An arginine on a strand, offering both a charged tip and a long hydrocarbon stem, marks this site on a FAS1-like dehydratase domain-containing protein from Halobacteria. A nanobody covers it and the neighbouring helices.

Target: MDVSLPPEEGDTYTYERTFTTEEVESFAELSHDDQPVHSVPDDEGRLMVQGLLTATLPTAIGSALGVLAYHMDNHFHRPVYTGEPITCETTLTDVEERDDRYDIRGENVCTNADGEEVLTGSFEGVVWKE

Starting nanobody: ELQLVESGGGLVQAGGSLTVSCAASGFTFGIFLMGWSRQAPGKERELVAMILGDGGIIYADTVEGRFTISRDNAKNTLYLQMNSLKPEDTAMYYCVAIAVASFTPSSPLHFYWGQGTQVTVSG

Here is the predicted structure of the unmutated complex.
Amino acid sequence: MDVSLPPEEGDTYTYERTFTTEEVESFAELSHDDQPVHSVPDDEGRLMVQGLLTATLPTAIGSALGVLAYHMDNHFHRPVYTGEPITCETTLTDVEERDDRYDIRGENVCTNADGEEVLTGSFEGVVWKE
Amino acid sequence: ELQLVESGGGLVQAGGSLTVSCAASGFTFGIFLMGWSRQAPGKERELVAMILGDGGIIYADTVEGRFTISRDNAKNTLYLQMNSLKPEDTAMYYCVAIAVASFTPSSPLHFYWGQGTQVTVSG
């Protein structure tokens, strides 16, 4: 993912990931999440992905942009399963230039392969110029 | 390879305070989450606090209101301020991170653990 500076209002970025059962199991071990949906496969051999793990998608876009968020809202709409490709799109909705930084607002929308929204959110943050 | 080194552990009386820190080095391309996990003798590991790469913060119920996680991005250092410590907080405290080496769709997530720093609450 290539990022052009300076950031501009209306800029959009996408990132896609398909979570594996190994990744979900590793996160469950790290988080000590006892819920069986994250450790016991369903009839199709899938695990439900933790909401926090799904949230790594907009976090990945923010990291690539160099955004340090000080406010973030996430709304989880649908379960995500291993093997399911999920695409996150971030749109910069406001960019204000300062002497040493950009003050940024943005929106995140993650969708599954059927086009259904699984996560939506917004953020406020900064990108330092140096 | 990302390396995590904890420091600041020690012995403290119940009701006291202590700050542990984690220095991250050997940067990978994308850090999605950093946090603190702890393991007391004879108990399972417990993730007590985490901060997402974009600044979002989550605490376990067992420490909420008493512990504060923070990050100094200029020093790439994570802190856990622990207040109102109880004997039940006695544990080895590990810095943990989830990262990816590249943003290609096939790049796997990597889970990193530090060596740990011991916190002992007497009391």
């Amino acid at each position: 993912m290539d990022v052009s500076l300076p950031p501009e209002e209306g800029d959009t970025y996408t990132y896609e990931r398909t979570f594996t059962t190994e990744e979900v199991e590793s996160f469950a071990e790290l988080s000590h999440d006892d819920q069986p949906v994250h450790s016991v496969p369903d009839d199709e051999g899938r695990l439900m992905v933790q909401g926090l793990l799904t949230a790594t998608l907009p976090t990945a876009i923010g990291s690539a942009l160099g955004v340090l968020a000080y406010h973030m809202d996430n709304h989880f709409h649908r379960p995500v399963y291993t093997g399911e490709p999920i695409t996150c799109e971030t749109t910069l909705t406001d960019v204000e230039e300062r002497d040493d930084r950009y003050d940024i607002r943005g929106e995140n929308v993650c969708t599954n392969a059927d086009g259904e929204e699984v996560l939506t959110g917004s953020f406020e943050g900064v990108v330092w110029k140096e | 390879e990302l390396q995590l080194v904890e420091s600041g552990g020690g012995l403290v009386q119940a009701g006291g305070s202590l700050t542990v820190s984690c220095a991250a080095s050997g940067f990978t391309f994308g850090i999605f989450l950093m946090g603190w996990s702890r393991q007391a003798p004879g108990k399972e590991r417990e993730l007590v606090a985490m901060i997402l790469g974009d600044g979002g913060i989550i605490y376990a119920d067992t420490v909420e209101g008493r512990f504060t996680i923070s990050r100094d991005n200029a020093k790439n250092t994570l802190y856990l301020q622990m207040n109102s410590l109880k004997p039940e907080d006695t544990a080895m405290y590990y810095c943990v991170a989830i990262a990816v080496a590249s943003f290609t769709p096939s790049s796997p997530l990597h889970f990193y653990w530090g060596q740990g720093t011991q916190v002992t609450v007497s009391g």

All structures and effects on binding here are computed, not measured. Numbering runs sequentially along each chain. Mutations are always the binder's, made on the parent, the best design so far, which only a better design replaces.

Problem: Does F32I+L109Q raise, lower or preserve binding?

Solution: It is predicted to lower it. The parent's Phe32 rests on target Thr56 and Ala60, and its Leu109 on target Arg17, Phe19 and Glu23. The mutant cannot be placed reliably, so neither mutation can be singled out.

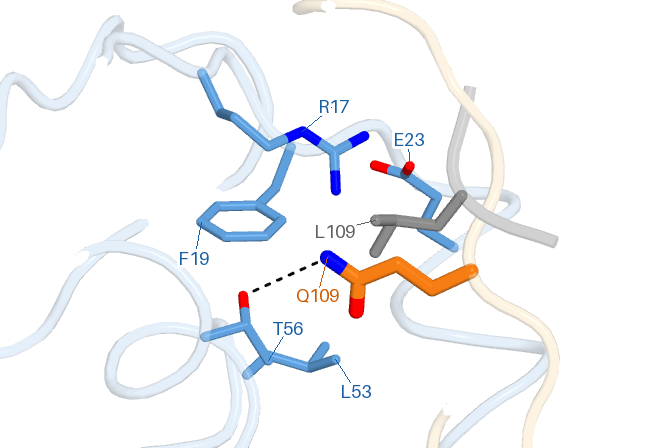
L109Q, old side chain gray and new orange, with target Arg17, Phe19 and Glu23 in blue. Here and below, any dashes link polar atoms that lie close in one sampled model; some don't hold up in repeat predictions, and the text doesn't count them.

Problem: What happens if we go with F111Y?

Solution: Predicted binding weakens. Phe111 in CDR3 lies against target Ser26 and Phe27. An added hydroxyl may be unwelcome there, though the mutant's pose is uncertain.

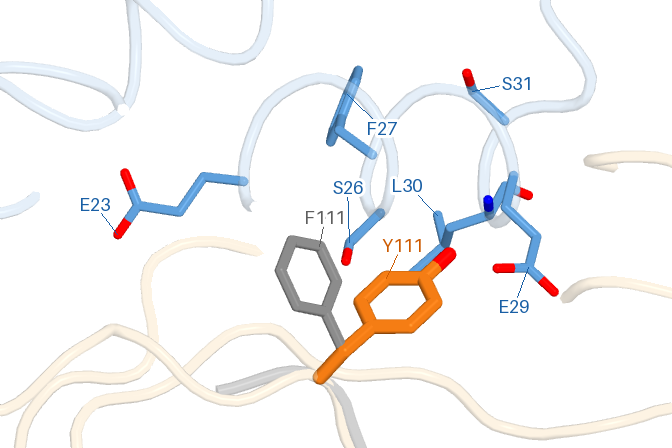
F111Y laid onto the parent's pose, near target Ser26, Phe27 and Leu30.

Problem: Is L52F+I58Y+S106N affinity-enhancing, affinity-reducing or affinity-neutral?

Solution: Strongly enhancing, as modelled, and it becomes the parent. In CDR2, Phe52 covers target Ala55, Thr56 and Thr59, where leucine only grazed Thr59, and Tyr58 firms up a marginal contact with target Leu52. Asn106 replaces an unengaged serine, meeting target Arg17 and hydrogen-bonding to the Thr18 backbone. Any of these may contribute.

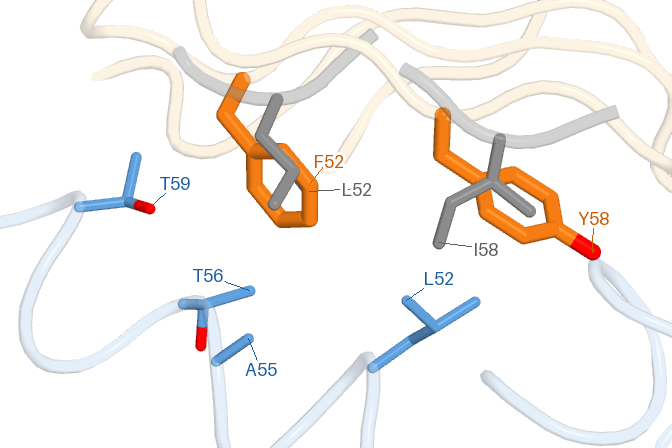
L52F+I58Y with target Leu52, Ala55, Thr56 and Thr59.

Problem: Would G55A+T104S+L109Y bind any differently from the parent?

Solution: Yes, more weakly, by prediction. Ala55 reaches target Ala69 and Tyr70, while position 104 stays peripheral. Tyr109 hydrogen-bonds to target Arg17 and Thr56 but gives up leucine's contacts with Phe19 and Glu23, possibly a poor trade.

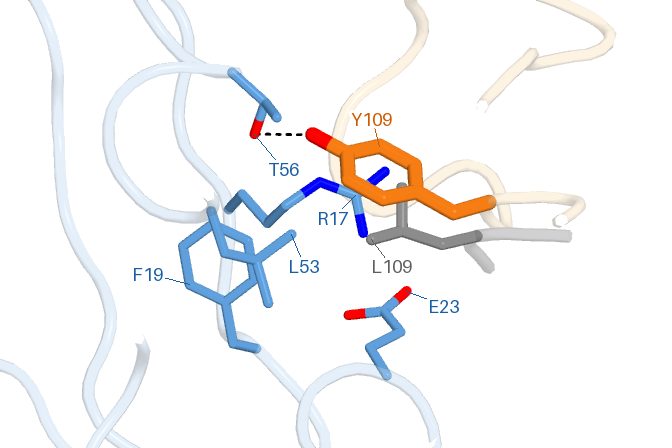
L109Y among target Arg17, Phe19, Glu23 and Thr56.

Problem: Does F32M+F103W raise, lower or preserve binding?

Solution: It raises predicted binding, and both mutations are kept. Met32 holds target Thr56 and Ala60. Trp103 adds target Ser63 and a backbone hydrogen bond with Met1, and both positions let go of target Tyr15. The broader ring may cover the helix better, but its share is not isolated.

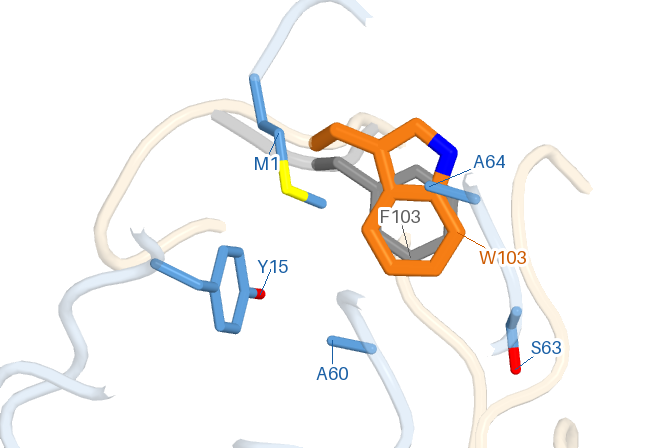
F103W with target Met1, Tyr15, Ala60, Ser63 and Ala64.

Problem: What happens with L109N?

Solution: Modelled binding gets much weaker, and no dependable pose emerges. Leucine nestles among target Arg17, Phe19 and Glu23. Despite the charges, their stems and ring probably form a greasy pocket ill suited to a small amide.

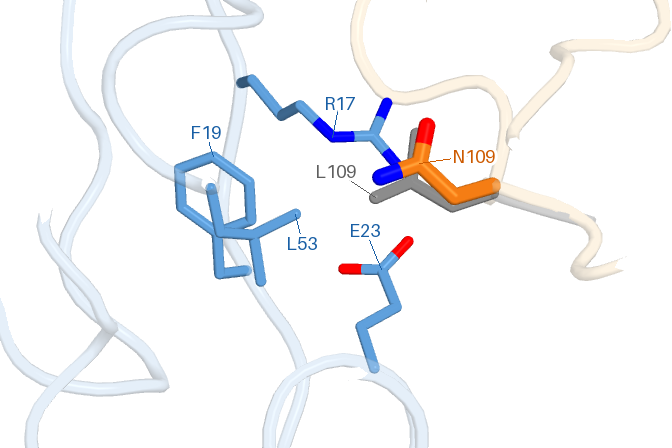
L109N beside target Arg17, Phe19 and Glu23.

Problem: How would you categorise W103V?

Solution: As affinity-reducing, in the prediction. Valine only brushes target Met1 and Tyr15, losing tryptophan's backbone bond and its hold on Ala60, Ser63 and Ala64. It appears too short to span this patch.

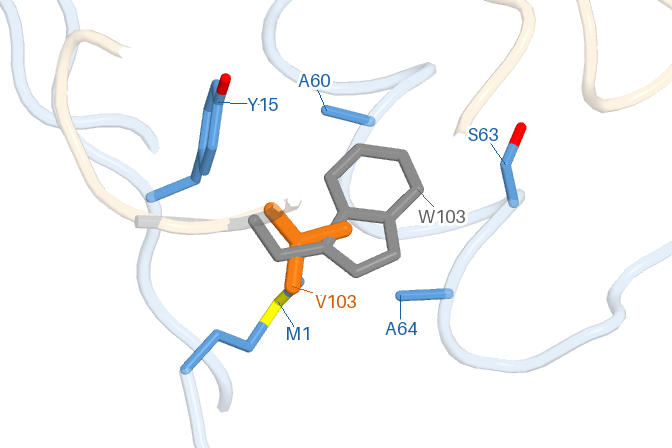
W103V with target Met1, Ala60, Ser63 and Ala64.

Problem: Would L33I+S107G+F111R change binding?

Solution: Yes, it is expected to be far weaker, with no trustworthy pose. In the parent, Leu33 skims target Thr56, Ser107 makes a backbone hydrogen bond to target Arg17, and Phe111 leans on target Glu23, Ser26 and Phe27. A charge replacing that ring, or a loop loosened by glycine, could be responsible.

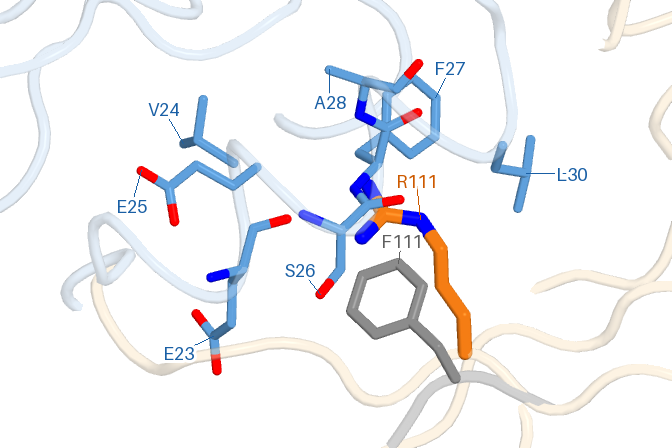
F111R laid onto the parent's pose, near target Glu23, Ser26 and Phe27.

Problem: Does M32L raise, lower or preserve binding?

Solution: It raises computed binding, giving the next parent. Leucine touches the same target Thr56 and Ala60, so local contacts do not explain the gain, though a less flexible side chain may cost less to immobilise. Elsewhere, Phe111 gains target Leu30 and Phe52 loses target Thr56.

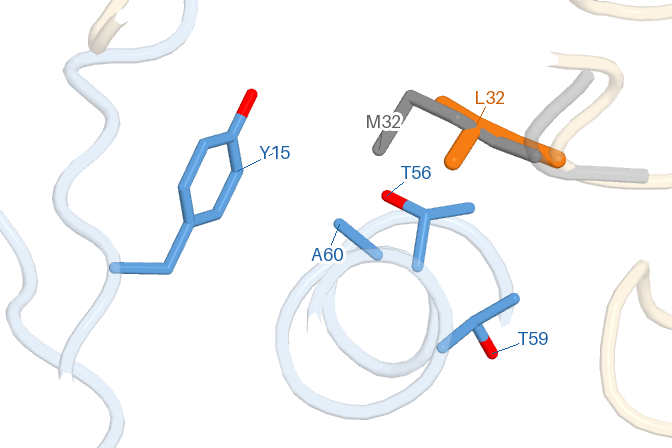
M32L facing target Thr56 and Ala60.

Problem: What happens if we choose N106D+S107T?

Solution: Predicted binding weakens. Thr107 keeps the backbone bond to target Arg17. Asp106 retains target Arg17 and Thr18 but loses asparagine's backbone pairing with Glu16, whose negative charge may repel it.

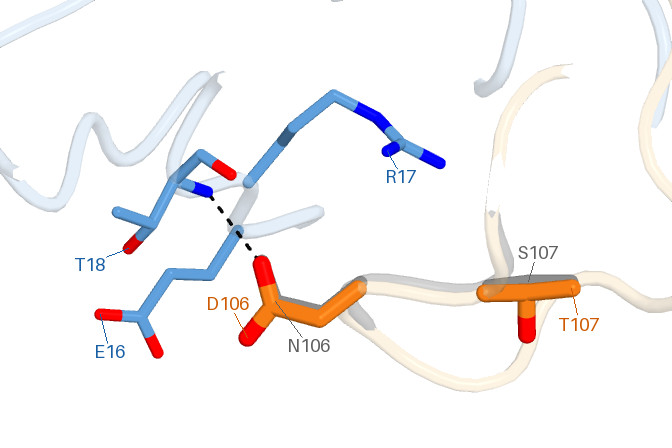
N106D+S107T along target Glu16, Arg17 and Thr18.

Problem: Is F52N+D54L affinity-enhancing, affinity-reducing or affinity-neutral?

Solution: Reducing, as computed. Leu54 keeps the backbone bond to target Ala69 and adds Val67 and Met72, but Asn52 holds only target Thr59, dropping Leu52 and Ala55. Losing the ring may outweigh the added packing.

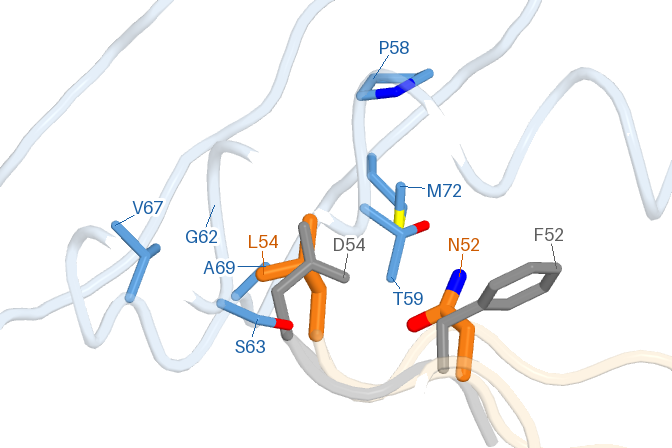
F52N+D54L near target Thr59, Val67, Ala69 and Met72.

Problem: Would W103R bind any differently from the parent?

Solution: Yes, more weakly in the model. Arginine hardly reaches target Met1, Tyr15 and Ala64, and neighbouring CDR3 contacts with target Glu16 disappear. Taken with valine, this suggests the patch needs a broad, flat face.

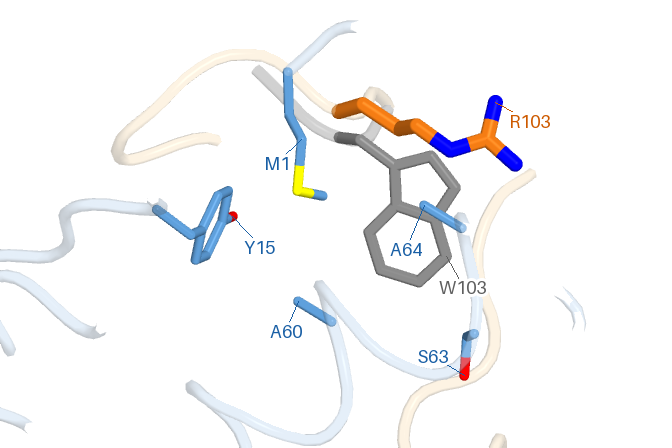
W103R with target Met1, Tyr15 and Ala64.

Problem: Does F52M+G56P+Y58D raise, lower or preserve binding?

Solution: It lowers predicted binding. Pro56 settles against target Met72, but neither Met52 nor Asp58 covers target Leu52 as the aromatics did, and binder Asp54 loses its backbone bond to target Ala69. Either loss could matter.

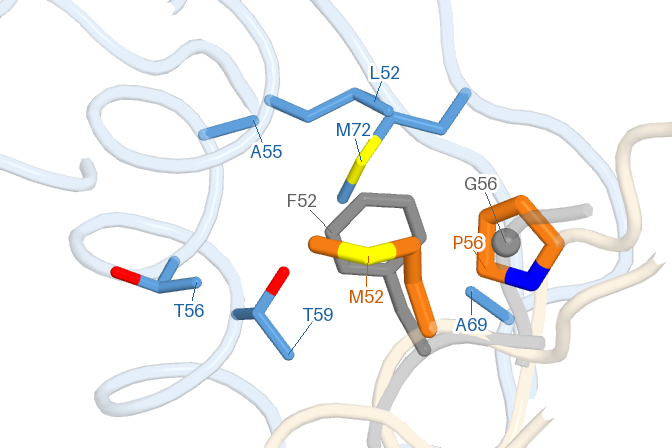
F52M+G56P with target Leu52, Ala55, Thr56 and Met72.

Problem: What happens with L32F+S107D+L109F?

Solution: Computed binding gets far weaker. The mutated positions keep their contacts, Phe109 adds target Leu53, and binder Pro105 slips off target Glu16. That hardly explains so large a drop, although crowding by the rings is possible.

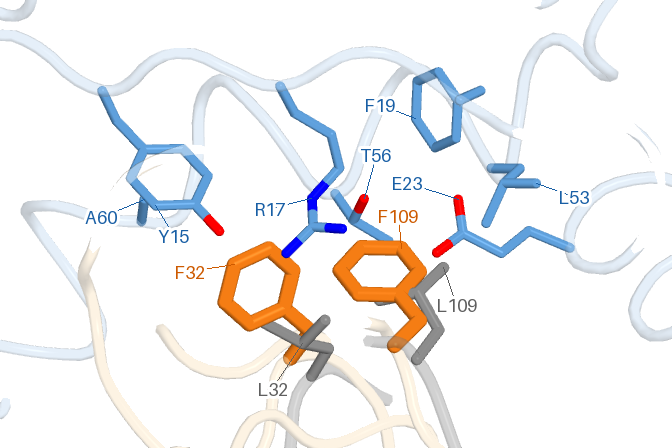
L32F+L109F among target Arg17, Phe19, Leu53, Thr56 and Ala60.

Problem: How would you categorise M50Y+N106D+L109K?

Solution: As strongly affinity-reducing, by prediction, with no reliable placement. The parent's Met50 touches target Phe27 and Leu52, its Asn106 pairs with target Glu16, and its Leu109 meets target Arg17. Lysine beside that arginine may be repelled, but the causes cannot be separated.

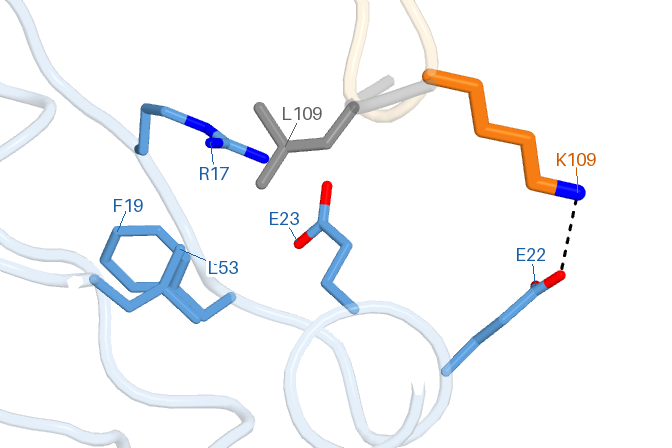
L109K beside target Arg17, Phe19 and Glu23.

The best design is the one produced by M32L. It carries F32L+L52F+I58Y+F103W+S106N relative to the start and is predicted to bind far better, with a confidently modelled interface.

Final nanobody: ELQLVESGGGLVQAGGSLTVSCAASGFTFGILLMGWSRQAPGKERELVAMIFGDGGIYYADTVEGRFTISRDNAKNTLYLQMNSLKPEDTAMYYCVAIAVASWTPNSPLHFYWGQGTQVTVSG

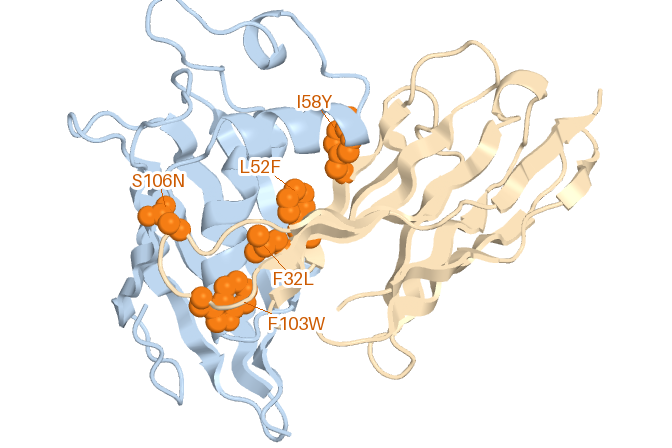
The final complex, target pale blue and binder pale orange, with side chains that differ from the start as orange spheres.

The predictions favor nonpolar side chains sized to each patch of this target. On the binder, that means leucine at 32 against target Thr56 and Ala60, tryptophan at 103 over target Ala60, Ser63 and Ala64, leucine at 109 beside target Arg17 and Phe19, and phenylalanine at 111 against target Phe27. Aromatics at 52 and 58 and a neutral, hydrogen-bonding asparagine at 106 are favored as a group. Binder Val96, Ile98 and Trp113 surround target Leu30 but remain untested. Avoid a short or charged residue at 103, a hydroxyl on the ring at 111 and a small polar residue at 109. Combined mutations also caution against rings or charge at 109 and aspartate at 106, even with an arginine nearby.